Interviewer: A glutamate on a helix of our target, a YcgL domain-containing protein from Gammaproteobacteria, takes hydrogen bonds from both backbone and side chain of an antibody Fv.

The target is: MDIKVLAGNRKADTYLFVAADKDIDELPEALLALLGELRDVLEMDLTEGRQLVRCSGAEVLASIAEVGYYLQMPPAEYTNS

The starting antibody is: VH: QVQLVQSGAEVKKPGESVKVSCKASGYSDNYFGIHWVRQAPGQGLEWMGWISVYYGVTQYNEKFKGRVTITADKSTSTAYMELSSLRSEDTAVYYCARGTYKDNYWGQGTTVTVSS VL: DIQMTQSPSSLSASVGDRVTITCKASQNIYLFLAWYQQKPGKAPKLLISSASTLQSGVPSRFSGSGSGTDFTLTISSLQPEDFATYFCQQDFGYPYTFGQGTKVEIK

The two are predicted to dock like this:
Amino acid sequence: MDIKVLAGNRKADTYLFVAADKDIDELPEALLALLGELRDVLEMDLTEGRQLVRCSGAEVLASIAEVGYYLQMPPAEYTNS
Amino acid sequence: QVQLVQSGAEVKKPGESVKVSCKASGYSDNYFGIHWVRQAPGQGLEWMGWISVYYGVTQYNEKFKGRVTITADKSTSTAYMELSSLRSEDTAVYYCARGTYKDNYWGQGTTVTVSS
Amino acid sequence: DIQMTQSPSSLSASVGDRVTITCKASQNIYLFLAWYQQKPGKAPKLLISSASTLQSGVPSRFSGSGSGTDFTLTISSLQPEDFATYFCQQDFGYPYTFGQGTKVEIK
Repeated sequence: MDIKVLAGNRKADTYLFVAADKDIDELPEALLALLGELRDVLEMDLTEGRQLVRCSGAEVLASIAEVGYYLQMPPAEYTNS
Repeated sequence: QVQLVQSGAEVKKPGESVKVSCKASGYSDNYFGIHWVRQAPGQGLEWMGWISVYYGVTQYNEKFKGRVTITADKSTSTAYMELSSLRSEDTAVYYCARGTYKDNYWGQGTTVTVSS
Repeated sequence: DIQMTQSPSSLSASVGDRVTITCKASQNIYLFLAWYQQKPGKAPKLLISSASTLQSGVPSRFSGSGSGTDFTLTISSLQPEDFATYFCQQDFGYPYTFGQGTKVEIK
């Protein structure tokens, strides 16, 4: 699947993975409010067997299929401040 | 029309296991997830976990980890929840639910009664 | 785990009354809150997502508000079909958790 990775201006080290053709206006209001203004970070062809730094391709694709996005929060030491 | 149909009611003894099925129909693919939620008599709702039917990815409520196993058969669009080492406090209605980014559907519930 | 606490646990009201139910989260969940309605012997029904987004087919007398830790479900003019138990649920973090419920009964 062709995906894009976005970042918001309200939450540091937080990345949003969506299908490359995803209409951002269709994302949940809670998510858009959390992230603020979104900017493109990268695009990639993601397969379920691909291993990413913090997760698997299967985890990302499963979340996108379920809710339309995968939200990658900072590692636990960042979120437990 | 999307439907979630669960297996029938079960009566179990303490120490036994139960496996509840949830068949999804009326959907054009199997890329959805199934959540499991239970409700003891007169009590609130308790999220047990979920599975991606196609990808097999799971998340569990730590409360049930070690006793609950959630599986799926993507060829039949069916999810399963197995709860082992049953106790009387596991007596509840067990629901499967499907959420997409736009929809929310629930199965009819499966009553599991655990009594000596 | 994020604990969700509802108030009141039950209430009695008449048709036409304005009903307010509150839900408090043990930590900031931003807008990641849903409201469900459940009638006896039935599965829950999603009414509101993202704290205030009304689901398709849900009457406009239902509204949600709040953010962070304090949330409110309002029924502006209670109807006979609204006598049910209402639950809030957070979907900010695993495990997802529900409030204990608020039973709305006929006075």

How do they meet?

Designer: All structures and outcomes here come from computation, not experiment. Numbered sequentially along each chain, that glutamate is target Glu66, bonded to heavy-chain His35 and the heavy-chain Gly33 backbone. The light chain lies against another helix, around target Ala30.

Interviewer: Is binding preserved in the light-chain Phe32Lys variant?

Designer: No, predicted binding is greatly reduced. The phenylalanine rests against target Ala30, Leu31 and Leu34, whereas the lysine variant cannot be placed reliably. A charge probably suits this nonpolar patch poorly. The starting design remains the template, meaning the best design so far.

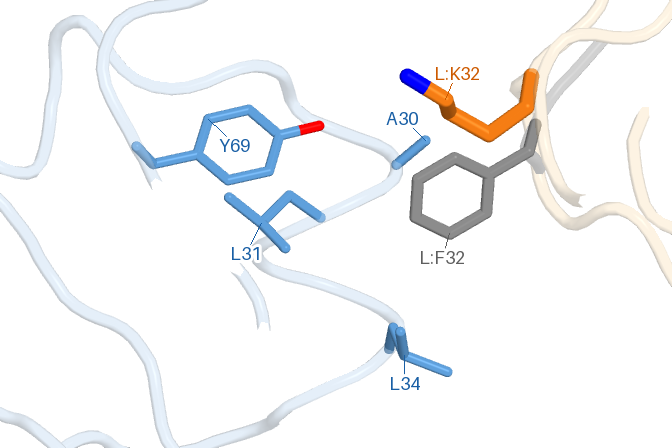
Light-chain Phe32Lys, with the old side chain gray, the new one orange, and target Ala30, Leu31, Leu34 and Tyr69 blue. Each close-up shows one of several predicted models, with close polar atoms joined by dashes; the discussion ignores those that don't recur across predictions.

Interviewer: Does heavy-chain Thr100His make this a better binder?

Designer: No, it's predicted to be much the same. Threonine only grazes target Glu66 and Val67, and histidine finds no lasting partner, so little seems to be at stake. The template keeps threonine.

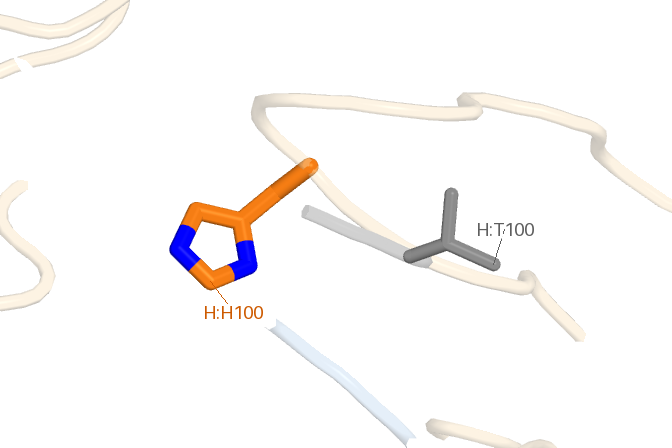
Heavy-chain Thr100His, with the old binder overlaid on the new pose and no target residue near enough to draw.

Interviewer: Is heavy-chain Tyr31Asp deleterious to binding?

Designer: Yes, severely so in the prediction. Tyrosine brushes target Ala65 and Glu66; with aspartate, no dependable pose emerges. Repulsion from that glutamate is a plausible cause.

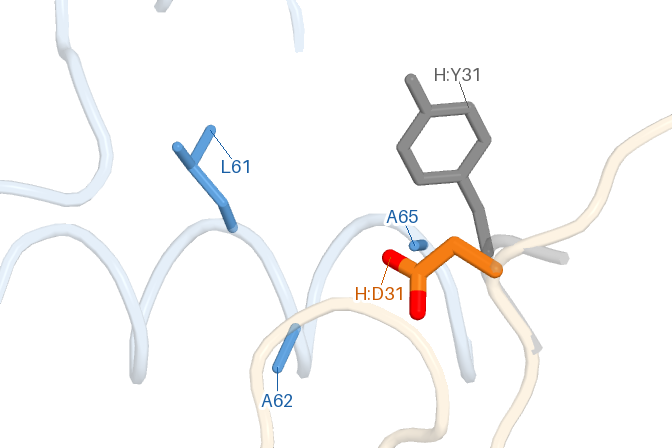
Heavy-chain Tyr31Asp overlaid on the earlier pose, with target Leu61, Ala62 and Ala65.

Interviewer: How would you characterise the impact of heavy-chain Tyr55His plus Tyr101Arg on the bound state?

Designer: The modelled bound state is strongly destabilised. Heavy-chain Tyr55 lies against target Glu48, Leu61 and Ala62, while heavy-chain Tyr101 skims target Glu26 and Val67. With both replaced, the antibody's placement is uncertain, and this step cannot divide the blame.

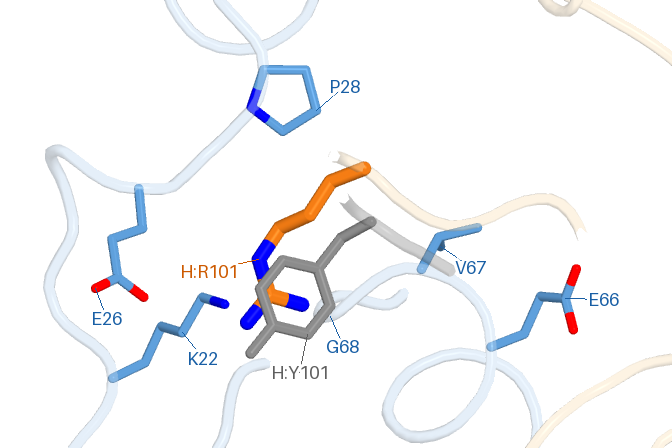
Heavy-chain Tyr101Arg, with target Lys22, Glu26, Pro28, Glu66 and Val67.

Interviewer: What consequence does heavy-chain Gly33Asp have?

Designer: Predicted binding becomes much weaker. Glycine bonds to target Glu66 through its backbone, and the variant has no trustworthy pose. Aspartate likely crowds that close approach and sets one carboxylate against another.

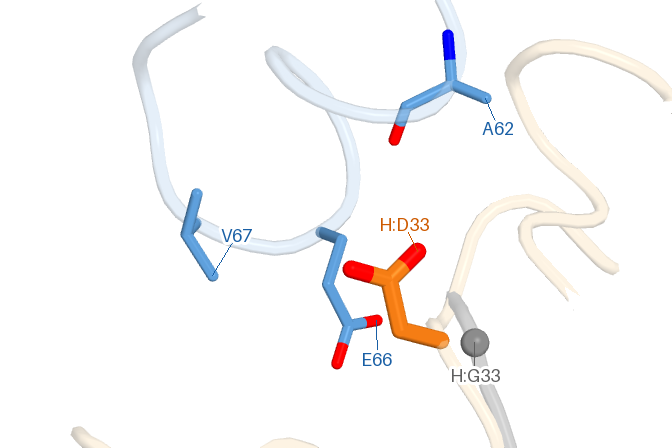
Heavy-chain Gly33Asp overlaid on the earlier pose, with target Ala62, Glu66 and Val67.

Interviewer: Is binding preserved with heavy-chain Tyr31Lys?

Designer: Preserved and improved, by prediction, so lysine enters the template. Like tyrosine, it only brushes target Ala65 and Glu66, so contacts don't explain the gain. Longer-range attraction to this acidic surface would fit both this result and the loss with aspartate.

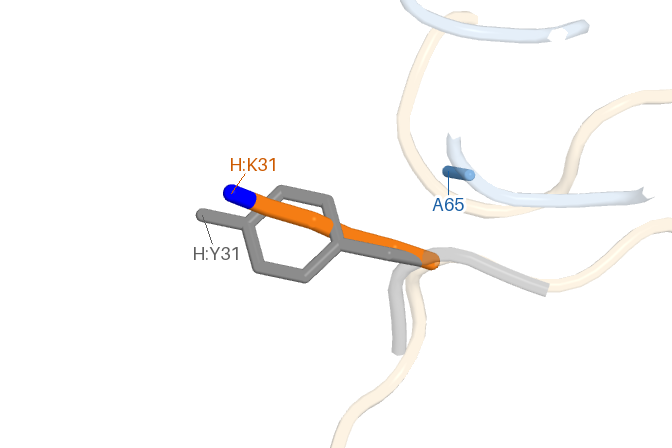
Heavy-chain Tyr31Lys, with target Ala65.

Interviewer: Does heavy-chain Tyr55His alone make a better binder?

Designer: No, a far worse one is predicted. Tyrosine's fit against target Glu48, Leu61 and Ala62 gives way to an uncertain pose. The smaller, more polar ring probably covers that surface poorly, and could by itself account for the earlier pair's loss.

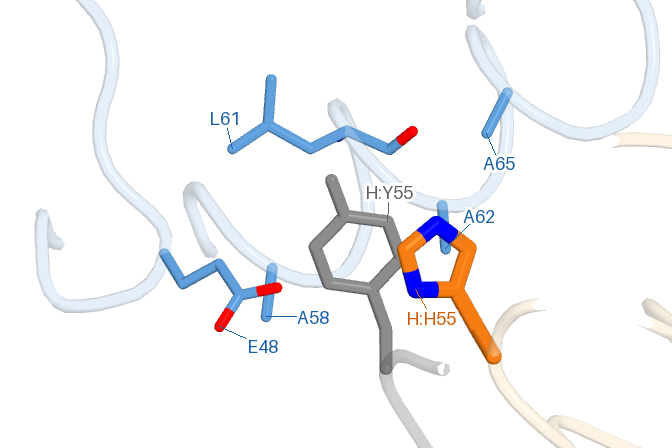
Heavy-chain Tyr55His, with target Glu48, Ala58, Leu61, Ala62 and Ala65.

Interviewer: Is light-chain Leu31Val deleterious?

Designer: No, it is computed to be about neutral, and leucine stays. Either side chain rests on target Ala30, and shifts elsewhere may cancel. Light-chain Tyr30 gains target Lys11 and Met73, and light-chain Phe32 trades target Ala30 for Leu71. Heavy-chain Tyr101 loses the contacts it has in this template with target Leu27 and the Glu26 backbone.

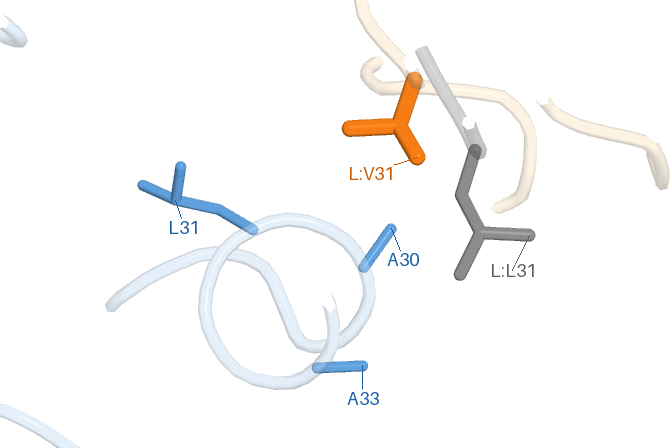
Light-chain Leu31Val, with target Ala30, Leu31 and Ala33.

Interviewer: How does heavy-chain Tyr55Leu affect the bound state?

Designer: It is greatly destabilised in the model. Tyrosine spans target Glu48, Leu61 and Ala62, but leucine yields no reliable arrangement. Taken with histidine, this suggests that neither hydrophobicity nor a small ring suffices at this CDR-H2 position; tyrosine's size and shape seem to matter.

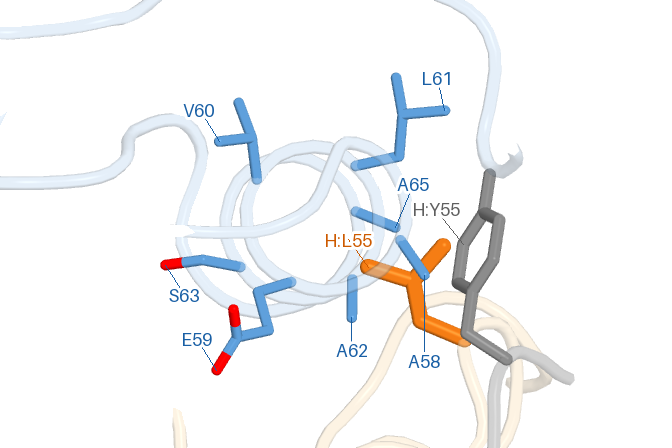
Heavy-chain Tyr55Leu overlaid on the earlier pose, with target Ala58, Glu59, Leu61, Ala62 and Ala65.

Interviewer: What follows from heavy-chain Lys31Met together with light-chain Tyr30Lys?

Designer: Predicted binding becomes weaker. Methionine gives up lysine's charge and faint contact with target Ala65 and Glu66. The light-chain tyrosine leans on target Leu34, whereas its replacement meets target Glu37 and hydrogen-bonds to the Leu38 backbone. The pose also changes, and neither replacement can be singled out.

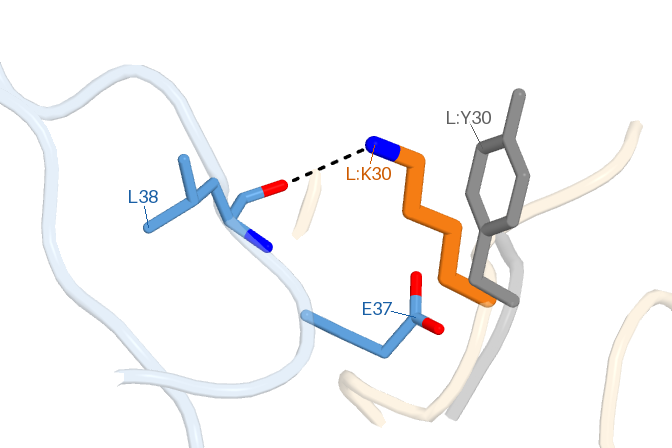
Light-chain Tyr30Lys, with the old binder overlaid on the new pose, beside target Glu37 and Leu38.

Interviewer: Is binding preserved with heavy-chain Gly99Met and Tyr101Phe?

Designer: Preserved and improved in the prediction, and both join the template. Glycine grazes target Glu66, while methionine has no consistent contact. Phenylalanine loses tyrosine's hydrogen bond to the target Glu26 backbone but keeps target Leu27 and Pro28 and adds Val67, which heavy-chain Thr100 now also presses against. Better nonpolar packing by CDR-H3 may be responsible, though the credit belongs to the pair.

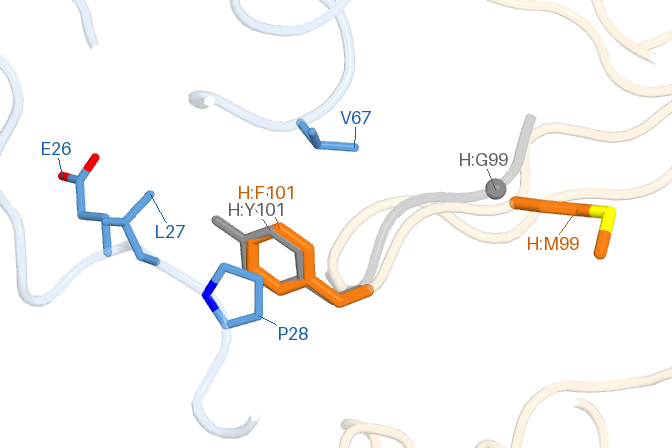
Heavy-chain Tyr101Phe and Gly99Met, with target Glu26, Leu27, Pro28 and Val67.

Interviewer: Does light-chain Gly93Ile make a better binder?

Designer: Yes, it is predicted to, and it is carried forward. Glycine has no regular partner, whereas isoleucine reaches from CDR-L3 to target Tyr78. Laying a branched hydrocarbon against that aromatic residue probably extends the buried surface.

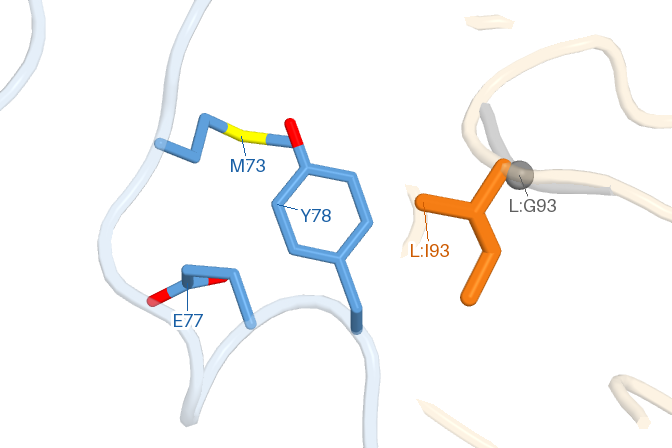
Light-chain Gly93Ile, with target Met73, Glu77 and Tyr78.

Interviewer: Is heavy-chain Trp50Gly deleterious?

Designer: Yes, predicted binding suffers. Tryptophan lies against target Glu66, and glycine loses that contact. The glutamate also loses its bond to heavy-chain Gly33 and the salt bridge it has in this template with heavy-chain Arg98. The indole may hold it in position for those partners.

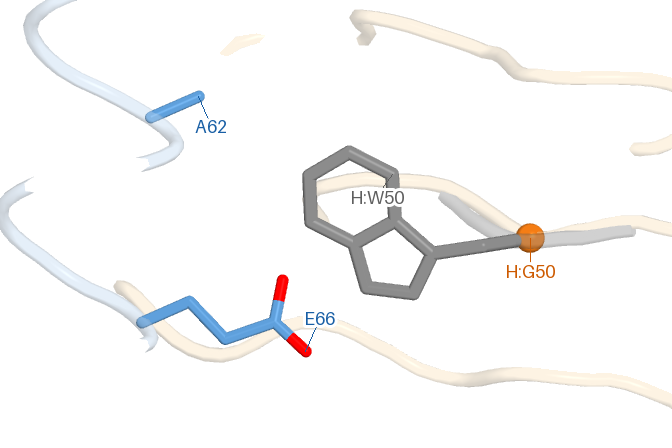
Heavy-chain Trp50Gly, with target Ala62 and Glu66.

Interviewer: How would you characterise the impact of heavy-chain Phe32Tyr?

Designer: The modelled bound state is essentially unaltered. Both rings merely skim target Glu66, so the added hydroxyl appears to offer little. Phenylalanine stays.

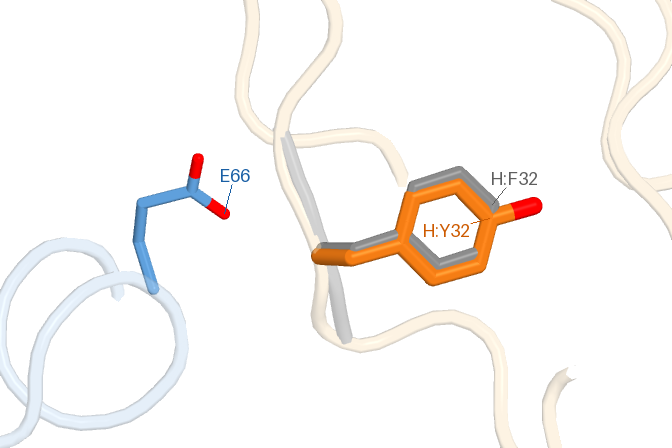
Heavy-chain Phe32Tyr, with target Glu66.

Interviewer: What consequence does light-chain Phe32Asn have?

Designer: Computed binding becomes far weaker. Asparagine keeps none of the ring's contacts with target Ala30, Leu31 and Leu34. Packing also disappears between heavy-chain Trp50 and target Glu66, heavy-chain Phe101 and target Leu27, and light-chain Ser50 and target Glu29. Together with the lysine result, this suggests a hydrophobic anchor that steadies both chains.

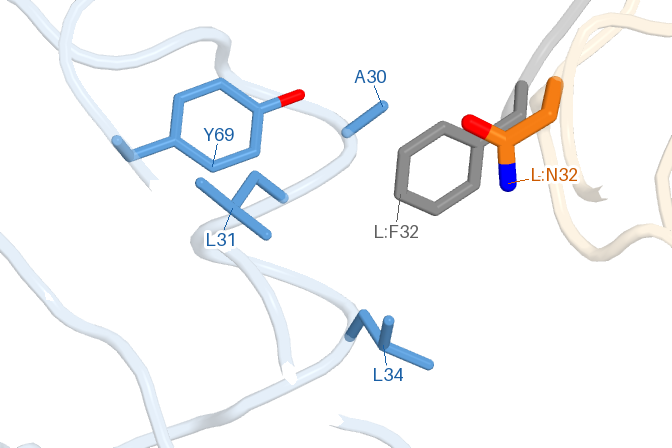
Light-chain Phe32Asn, with target Ala30, Leu31, Leu34 and Tyr69.

Interviewer: Is binding preserved with heavy-chain Arg98Leu?

Designer: No, it's predicted to be reduced. Arginine's salt bridge to target Glu66 goes, and leucine makes no lasting contact. The glutamate exchanges its bond to heavy-chain Gly33 for bonds to heavy-chain His35 and Trp50, which apparently cannot make up for the lost charge pairing.

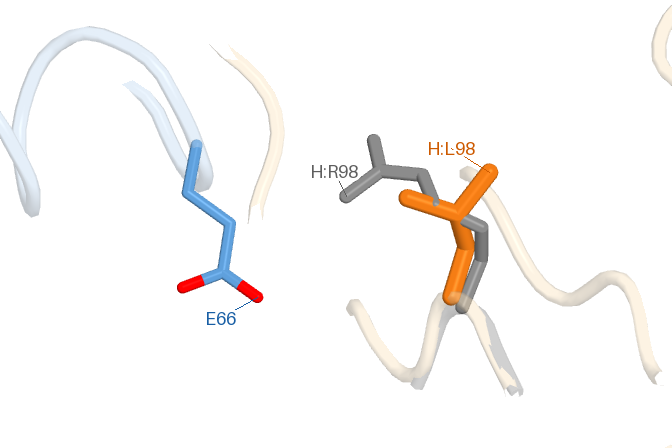
Heavy-chain Arg98Leu, with target Glu66.

Interviewer: Does light-chain Ser50Arg make a better binder?

Designer: No, a much worse one by prediction. Serine nestles against target Glu29 and Ala30, hydrogen-bonding to the latter's backbone; arginine only grazes target Pro28. Light-chain Phe92 gains target Leu34, and heavy-chain Lys102 leaves the similarly charged target Lys22, but heavy-chain Phe101 loses target Leu27 and Val67. Arginine is probably too bulky for this close fit, despite the nearby acid.

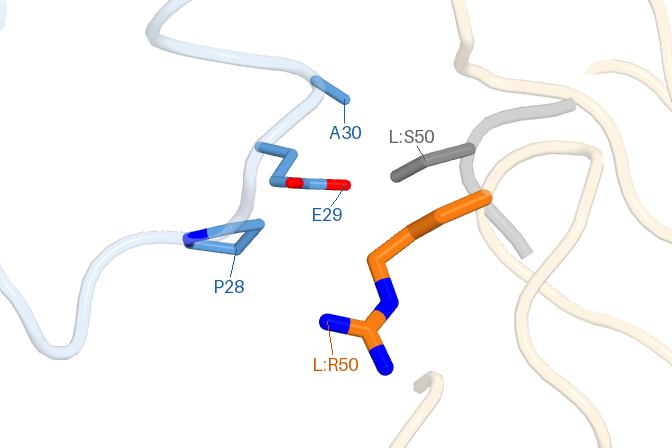
Light-chain Ser50Arg, with target Pro28, Glu29 and Ala30.

Interviewer: Is heavy-chain Gly33Ser with Phe101Val deleterious?

Designer: Yes, strongly so in the model. Serine keeps the backbone bond to target Glu66 and adds packing and another hydrogen bond there, and heavy-chain Lys102 again parts from target Lys22. Valine, however, loses the ring's contacts with target Leu27, Pro28 and Val67. That loss could outweigh the gains, but neither replacement is tested alone.

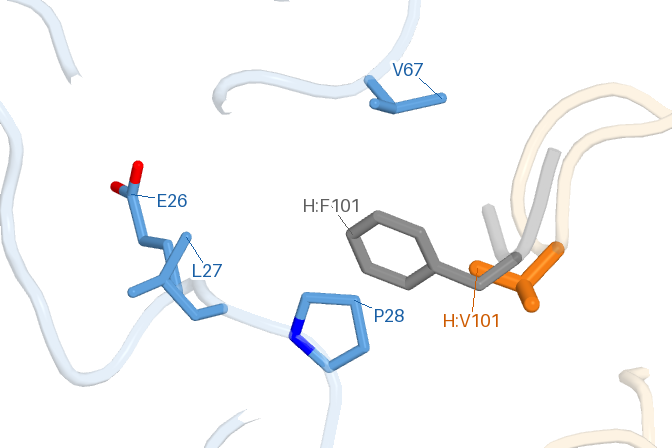
Heavy-chain Phe101Val, with target Glu26, Leu27, Pro28 and Val67.

Interviewer: Which design comes out best?

Designer: The one carrying heavy-chain Tyr31Lys, Gly99Met and Tyr101Phe with light-chain Gly93Ile. It is predicted to bind far better than the start, with a confidently modelled interface.

Its sequence is: VH: QVQLVQSGAEVKKPGESVKVSCKASGYSDNKFGIHWVRQAPGQGLEWMGWISVYYGVTQYNEKFKGRVTITADKSTSTAYMELSSLRSEDTAVYYCARMTFKDNYWGQGTTVTVSS VL: DIQMTQSPSSLSASVGDRVTITCKASQNIYLFLAWYQQKPGKAPKLLISSASTLQSGVPSRFSGSGSGTDFTLTISSLQPEDFATYFCQQDFIYPYTFGQGTKVEIK

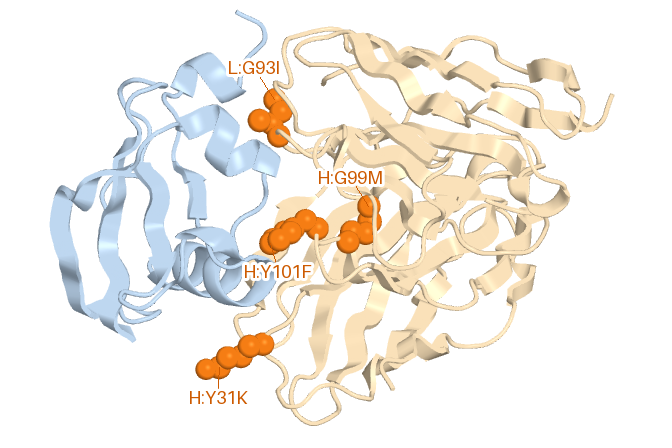
The whole final complex, with the target pale blue, the binder pale orange and side chains that differ from the start as orange spheres.

Interviewer: So what does this target want from a binder?

Designer: The predictions favor surrounding target Glu66 with heavy-chain partners: the Gly33 backbone, the broad ring of Trp50 and the charge of Arg98, with Lys31 nearby. They favor aromatic rings on the nonpolar patches: light-chain Phe32 on target Ala30, Leu31 and Leu34, heavy-chain Tyr55 on target Leu61 and Ala62, and probably heavy-chain Phe101 on target Leu27, Pro28 and Val67. In the light chain, they prefer a small hydrogen-bonding residue at position 50 and a hydrophobic one at 93, reaching target Tyr78. They disfavor acids near target Glu66, a bulky residue at light-chain 50, and trading those anchoring rings for smaller or more polar side chains.